Designing a minibinder against ariadne-2

A methionine, with its long, flexible, hydrophobic side chain, stood out on one helix of this target, probable protein ariadne-2 from Cyprinoidei (possibly just one domain). Before it lay small alanines, a leucine and a pair of glutamates. Every structure and outcome here was computed, and none was verified by experiment.

Target sequence: MSNDEKRYDGSETDIKFVKRCCDIDPYDDDPNVLRAELSCGHVTAPQTLTDYCRIQLEQGKPELICPKCKQQWSYIEVRKLAKLTPEEHQNFEENLAKNAARKMVDIKNVSILPSHLLSSHVLKVG

Starting binder, 65 residues: MLLDLVKKKLEERLGDSETEKTAKLFEYLTKQVDSFMEQVGNEDNEEFNNRIANTFVEVFMEKLQ

A model of the two together, with the target as the first chain:
């Protein structure tokens, strides 16, 4: 008799509730579970969206993208539809910032080193 | 502002050793911070802004080495 998994109860505002199966996780298929339509038109439950986005961020993705249609979801939408707890929200924002920062510091695309040092040389020191 | 805080923290780390290089780094950094803010939304929270600014600077400094 656990209520550990996040669910919609229908009182949430500005969410397009549906009863269709989840598009993200085929095992998220309980017909009695209320789900939501994302901006891309695909369907998710809040815990499934949370788990999927957590994995994407842990893999270094700087953007949250639908696995079915490849449209990007805004973080504002994800935070609302996934019903992120304050702890989840902090973790997600920190990972988004880290991933964005790592995207921006591809040294080859910034003139931090002289361009001749960026070319491939076989000989190395040490 | 997040961007101002990131620039301040980066300048503290780099010192005054090279102003032209620092300006080019700030220009690049501005684009990436602005892109992040567009995705996440503007949040008027000092603790959040400080943590995020530290994250940007730490990753950037890691890549410079």

The binder faced the target with its second and third helices. Each variant was compared with the parent, meaning the best design up to then, and all mutations were in the binder.

On the matter of p.Gln32Leu + p.Arg51Gly + p.Thr55Met, predicted binding suffered badly. In the parent, Gln32 lay against target Met104, Arg51 formed a salt bridge with target Glu94, and Thr55 rested on target Ala97 and Lys98. The variant could not be placed reliably. Glycine removed a charge pair and tends to destabilize helices, a plausible but unisolated cause.

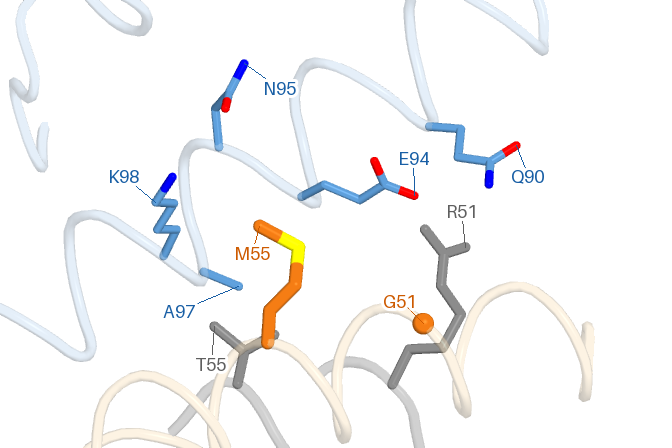
Binder p.Thr55Met and p.Arg51Gly near target Gln90, Glu94, Ala97 and Lys98, with old side chains gray, new ones orange and target residues blue. Each close-up shows one of several predicted models, with close polar atoms joined by dashes; a bond that most other predictions lack is treated as absent in the text.

With p.Phe36Ile + p.Phe60Met in place, modelled binding fell steeply. Phe36 had covered target Leu96 and Ala97, and Phe60 had met target Met104. No dependable complex emerged. Both replacements were hydrophobic, so ring size and shape may have mattered beyond greasiness.

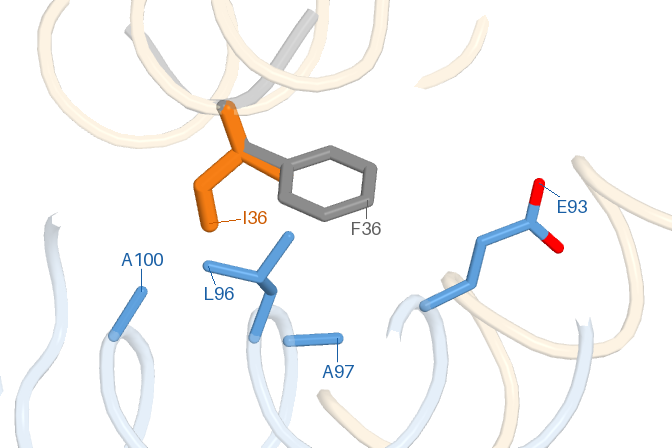
Binder p.Phe36Ile beside target Leu96, Ala97 and Ala100.

The p.Tyr28Arg + p.Val40Ala + p.Phe60Asn substitutions reduced predicted affinity. Tyr28 and Phe60 had both contacted target Met104, while Val40 sat against target Tyr75 and Glu93. The docking became uncertain, perhaps because charged and polar groups made poor partners for a methionine.

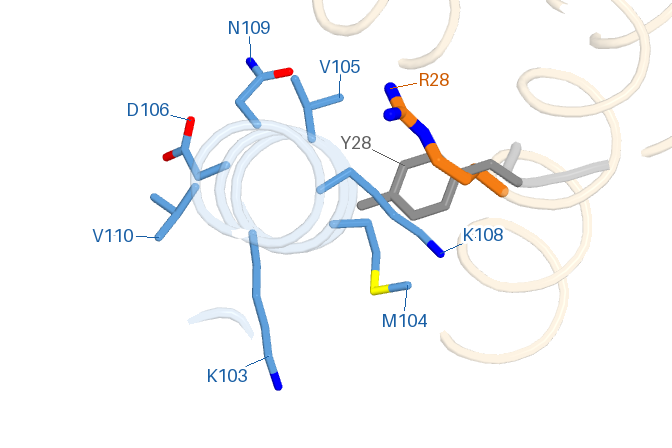
Binder p.Tyr28Arg near target Lys103, Met104 and Val105.

As for p.Val40Ala + p.Phe60Met, expected binding suffered, and the model found no convincing arrangement. Alanine offered less to target Tyr75, and methionine replaced the rigid ring beside target Met104. Lost packing at either end of the interface could have been responsible.

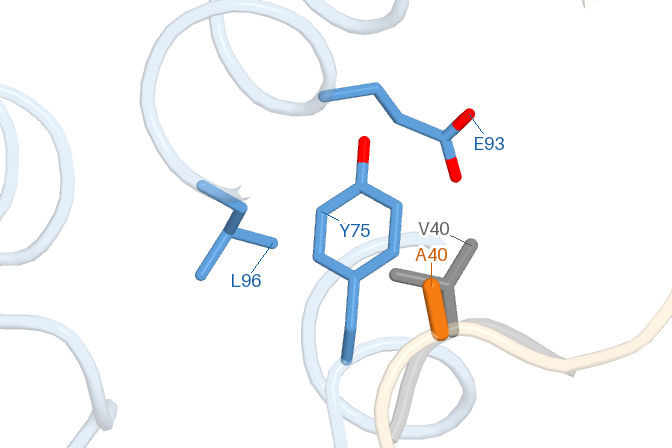
Binder p.Val40Ala with target Tyr75, Glu93 and Leu96.

With p.Phe36Val + p.Phe60Tyr in place, predicted binding fell. Valine had less reach than the ring over target Leu96 and Ala97, and tyrosine added a hydroxyl, which is costly to bury, near target Met104. Without a trustworthy structure, the two could not be separated.

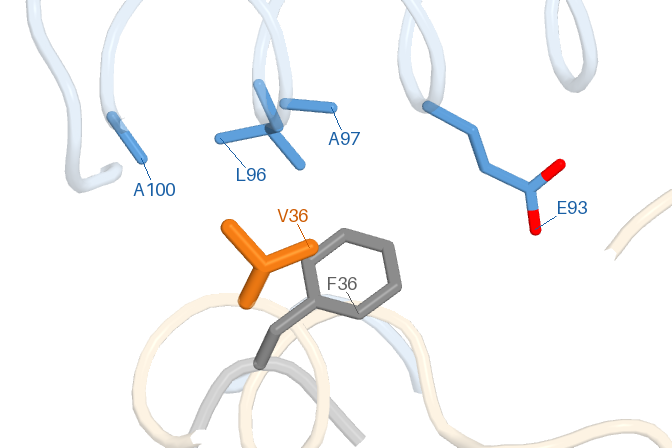
Binder p.Phe36Val next to target Leu96 and Ala97.

The p.Glu43Lys + p.Lys63Asn substitutions were about neutral for predicted affinity. In a binder loop, Glu43 had sat near the like-charged target Glu93, and lysine made that a salt bridge. Lys63 had grazed target Arg102 and Ile107, whereas Asn63 settled on target Val105 as the binder shifted. Exposed charge pairs often earn little, which might explain the tie. The parent was kept.

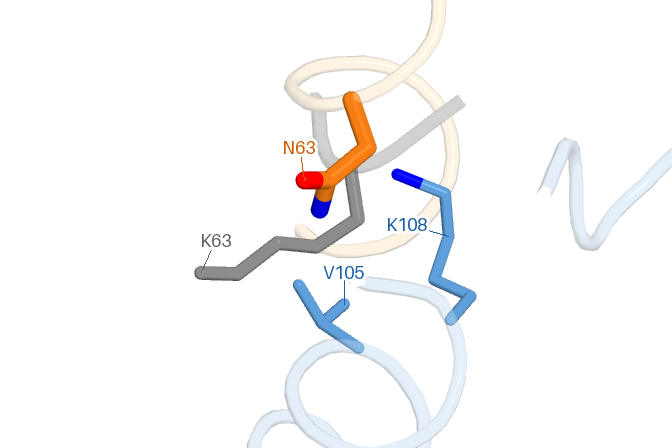
Binder p.Lys63Asn near target Val105 and Lys108, with the old binder overlaid on the new pose.

For p.Gln39Val + p.Glu43His + p.Phe56Arg, computed binding suffered severely. Gln39 had hydrogen-bonded to the backbone of target Pro62, Glu43 had neighbored target Glu93, and Phe56 had spanned target Ala97, Ala100 and Ala101. The placement became unreliable. Valine has no hydrogen-bonding side chain, and arginine probably suited the nonpolar alanine patch poorly.

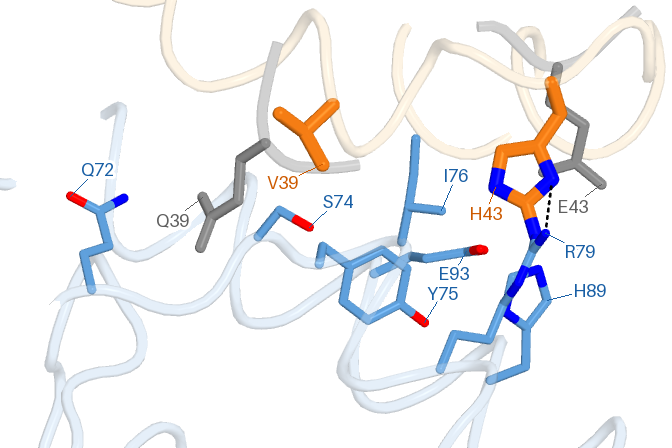
Binder p.Gln39Val and p.Glu43His among target Tyr75, Arg79 and Glu93.

With p.Tyr28Arg + p.Phe48Val + p.Glu62Pro in place, predicted binding dropped sharply. The original residues had respectively touched target Met104, leaned on target Glu93 and formed a salt bridge with target Arg102. No credible complex remained. Proline both removed that charge and may have distorted the binder's third helix.

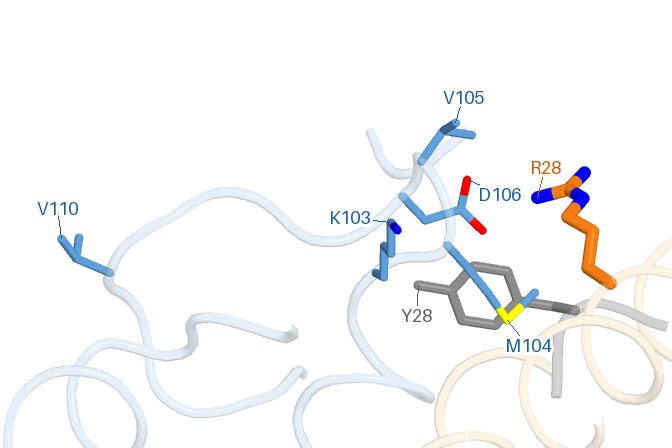
Binder p.Tyr28Arg beside target Met104, Val105 and Asp106.

The p.Gln32Leu + p.Phe36Trp + p.Arg51Glu substitutions greatly reduced expected affinity, leaving the binding geometry unresolved. Glu51 put a negative charge where arginine had paired with target Glu94, and tryptophan may have crowded target Leu96 and Ala97. Leucine looked reasonable beside target Met104, but could not be judged in this company.

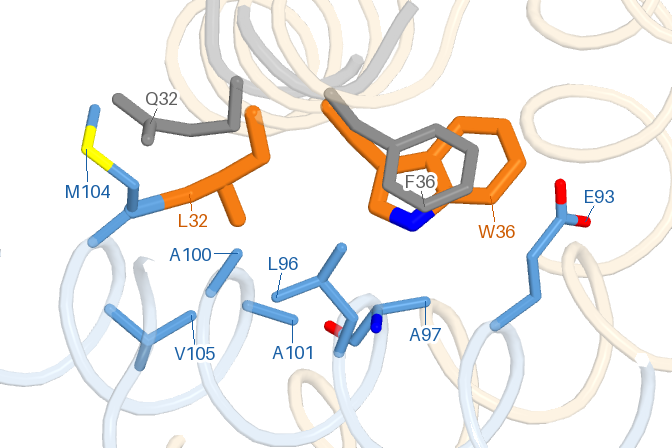
Binder p.Phe36Trp and p.Gln32Leu along target Leu96, Ala97 and Met104.

On p.Phe36Met + p.Val40Leu, predicted binding suffered heavily. These neighbors on the second helix had together covered target Tyr75, Glu93, Leu96 and Ala97. The model could not settle on a pose despite the conservative chemistry, again suggesting that shape mattered.

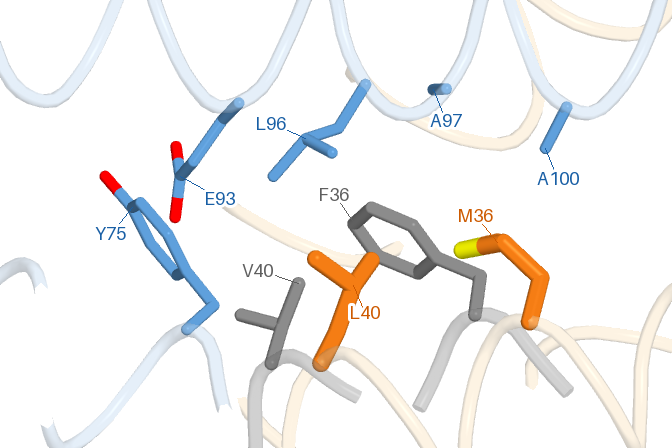
Binder p.Val40Leu and p.Phe36Met facing target Tyr75, Leu96 and Ala97.

With p.Lys24Glu + p.Leu29Ile in place, modelled binding rose, and this variant became the parent. Lys24 had no stable partner, while Glu24 brushed target Ile112. Leu29 had packed against target Met104, which Ile29 only skimmed. These contacts did not explain the gain.

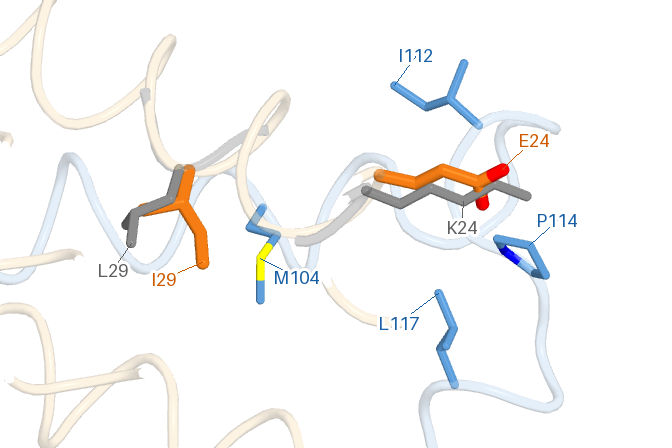
Binder p.Lys24Glu and p.Leu29Ile near target Met104 and Ile112, with the old binder overlaid on the new pose.

The p.Arg51Ser + p.Phe56Val substitutions strongly reduced predicted affinity. In the new parent, Arg51 bridged both Glu93 and Glu94 of the target, and Phe56 lay over target Ala97 and Ala101. No reliable fit survived, presumably because serine lacked the charge, valine lacked the breadth, or both.

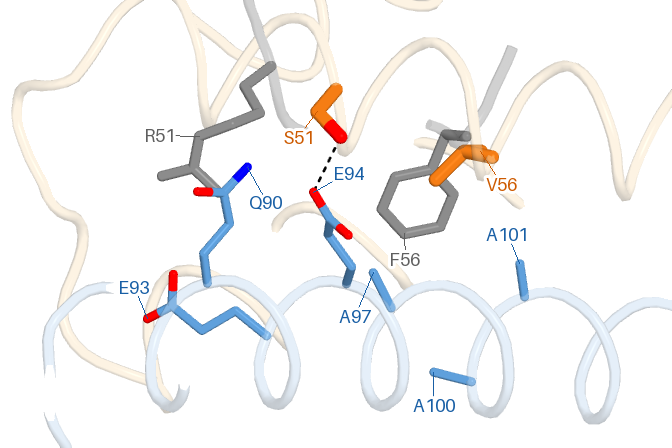
Binder p.Arg51Ser and p.Phe56Val opposite target Glu93, Glu94, Ala97 and Ala101.

In the case of p.Val40Met + p.Ile52Met, expected binding improved, and both were carried forward. Val40 had been packing only on target Tyr75, while Met40 also reached target Glu93 and Leu96. Position 52 kept its contact with target Glu93. The binder moved, losing salt bridges from its Glu43 to target Arg79 and its Arg51 to target Glu94. A long, unbranched chain may have fitted position 40 better than alanine, valine or leucine, though none of these swaps was tested alone.

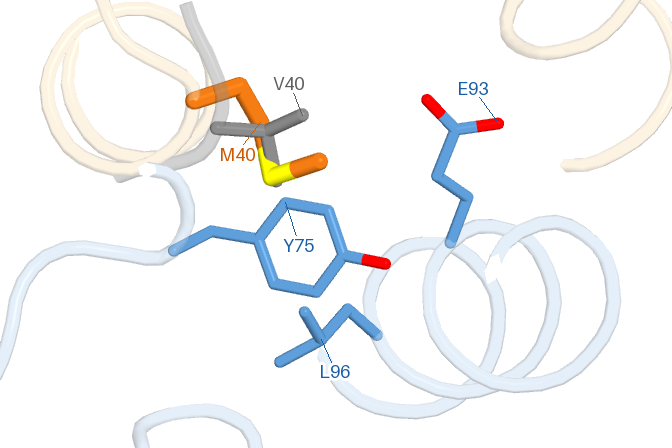
Binder p.Val40Met with target Tyr75, Glu93 and Leu96.

With p.Ile29Val + p.Phe36His in place, predicted binding fell a long way, and the docking was no longer credible. Ile29 had only a glancing contact with target Met104, so suspicion fell mainly on histidine, a smaller and more polar ring for covering target Leu96 and Ala97.

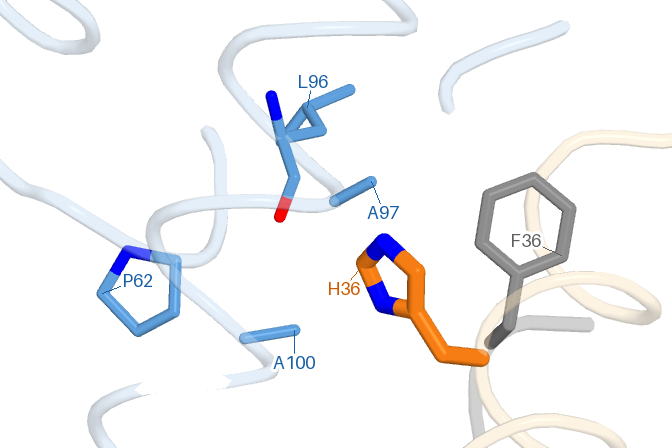
Binder p.Phe36His near target Pro62, Leu96 and Ala97.

The p.Lys21Glu + p.Tyr28Ser + p.Thr55Val substitutions enhanced computed affinity and gave the next parent. Lys21 had lacked a steady contact, but Glu21 lay against target Leu113 and Pro114. Tyr28 had rested on target Ile107, whereas Ser28 just touched target Met104. Val55 kept threonine's contacts with target Ala97 and Lys98, and trading a hydroxyl for a methyl plausibly suited that spot without methionine's extra length. The pose shifted and binder Met40 left target Leu96, so the credit stayed shared.

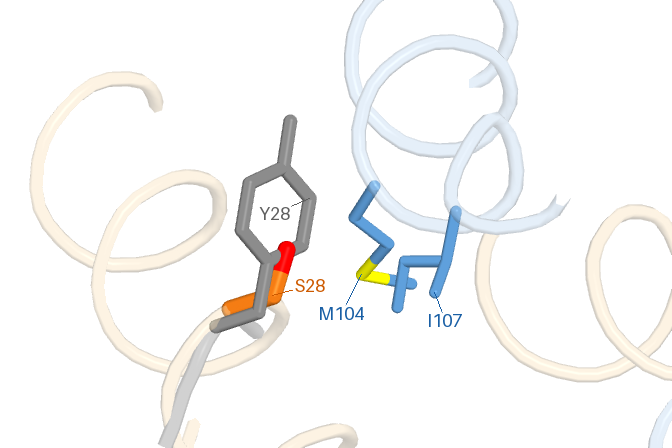
Binder p.Tyr28Ser near target Met104 and Ile107, with the old binder overlaid on the new pose.

Regarding p.Gln39Glu + p.Lys63Ala + p.Leu64Val, predicted binding suffered. Gln39 had hydrogen-bonded to the backbone of target Pro62 and Leu64, with a further main-chain bond to target Tyr75. Glu39 merely brushed the target from Gln72 to Ile76, possibly because a carboxylate cannot donate hydrogen bonds as an amide does. Ala63 packed against target Val105, and Val64 lost a faint contact with target Leu118 and Ser119. In the shifted pose binder Arg51 regained target Glu94, which did not compensate.

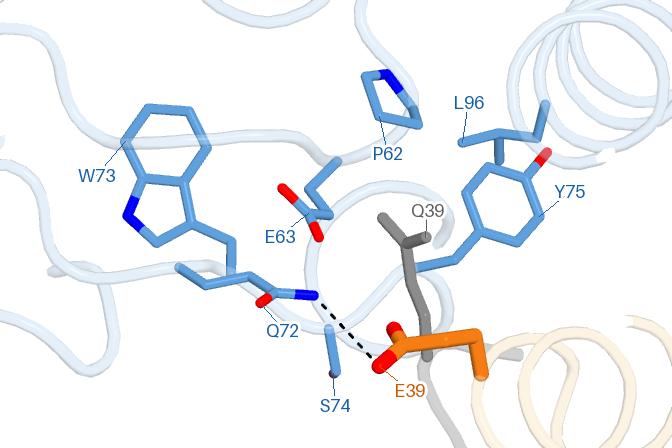
Binder p.Gln39Glu among target Pro62, Gln72, Ser74 and Tyr75.

With p.Gly41Arg + p.Phe56Leu + p.Phe60Tyr in place, modelled binding fell. Arg41 lost the loop glycine's light touch on target Ile76. Leu56 only grazed target Ala97 and Ala101, where phenylalanine had covered three alanines, and Tyr60 moved from target Met104 to Val105. The repositioned binder gained contacts elsewhere, including a salt bridge from its Glu62 to target Arg102, but thinner central packing seemed to outweigh them.

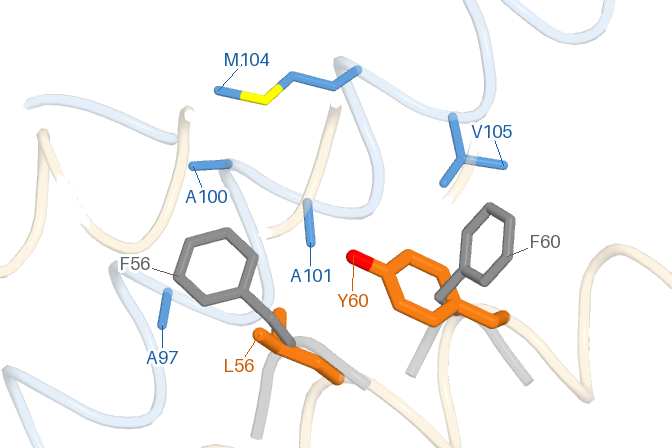
Binder p.Phe56Leu and p.Phe60Tyr along target Ala97, Ala101, Met104 and Val105.

The p.Val6Ile + p.Thr19Ala + p.Glu46Ala substitutions enhanced predicted affinity and were kept. These positions, one in each helix, had no steady target contact before or after. Yet the pose changed: binder Val33 gained target Met104, Met40 recovered target Leu96, and Arg51 paired again with target Glu94, while Phe56 lost target Ala100. The effect was presumably indirect, perhaps through helix stability or the binder's internal packing.

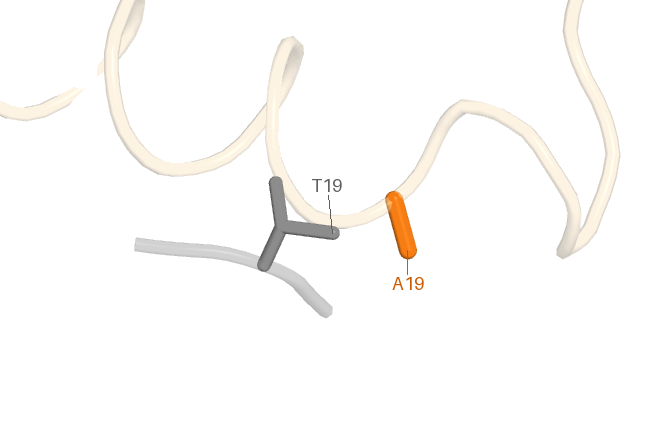
Binder p.Thr19Ala, with the old binder overlaid on the new pose and no target residue close enough to draw.

That variant was the best overall, with a confidently modelled interface and far better predicted binding than the start. It carried p.Val6Ile + p.Thr19Ala + p.Lys21Glu + p.Lys24Glu + p.Tyr28Ser + p.Leu29Ile + p.Val40Met + p.Glu46Ala + p.Ile52Met + p.Thr55Val.

Final binder: MLLDLIKKKLEERLGDSEAEETAELFESITKQVDSFMEQMGNEDNAEFNNRMANVFVEVFMEKLQ

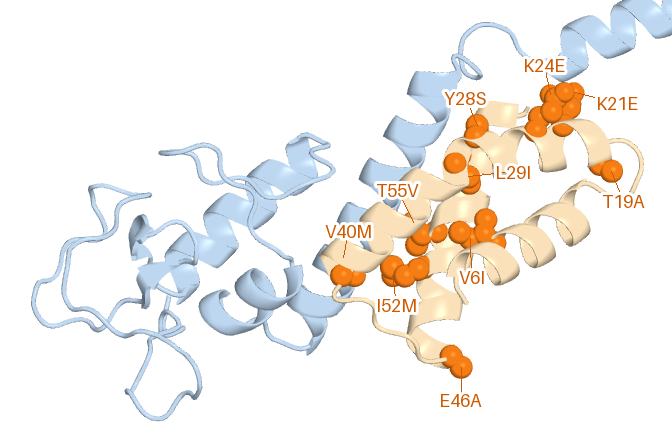
The final complex, with the target pale blue, the binder pale orange and side chains that differ from the start as orange spheres.

The predictions favored a broad hydrophobic face against the target's helix. That meant binder Phe36 over target Leu96 and Ala97, Phe56 over target Ala97, Ala101 and Met104, and Phe60 over target Ala101, Met104 and Val105. Binder Ile29, Gln32 and Val33 also enclosed the target's methionine, while compact Val55 and Val59 lined target Lys98. Near target Tyr75 and Glu93, the favored design placed flexible Met40, with Phe48 and Met52 also against the glutamate. Its polar anchors were an amide at binder position 39 for the target backbone and arginine at 51 for target Glu93 and Glu94, plus binder Lys63 pairing with target Asp106 at the edge.

The predictions argued against replacing binder Phe36, Phe56 or Phe60, even conservatively, against giving up Gln39 or Arg51, and against putting glycine or proline in the third helix. Extra salt bridges did not guarantee a gain. Since every variant combined mutations, these preferences remained inferences about each position.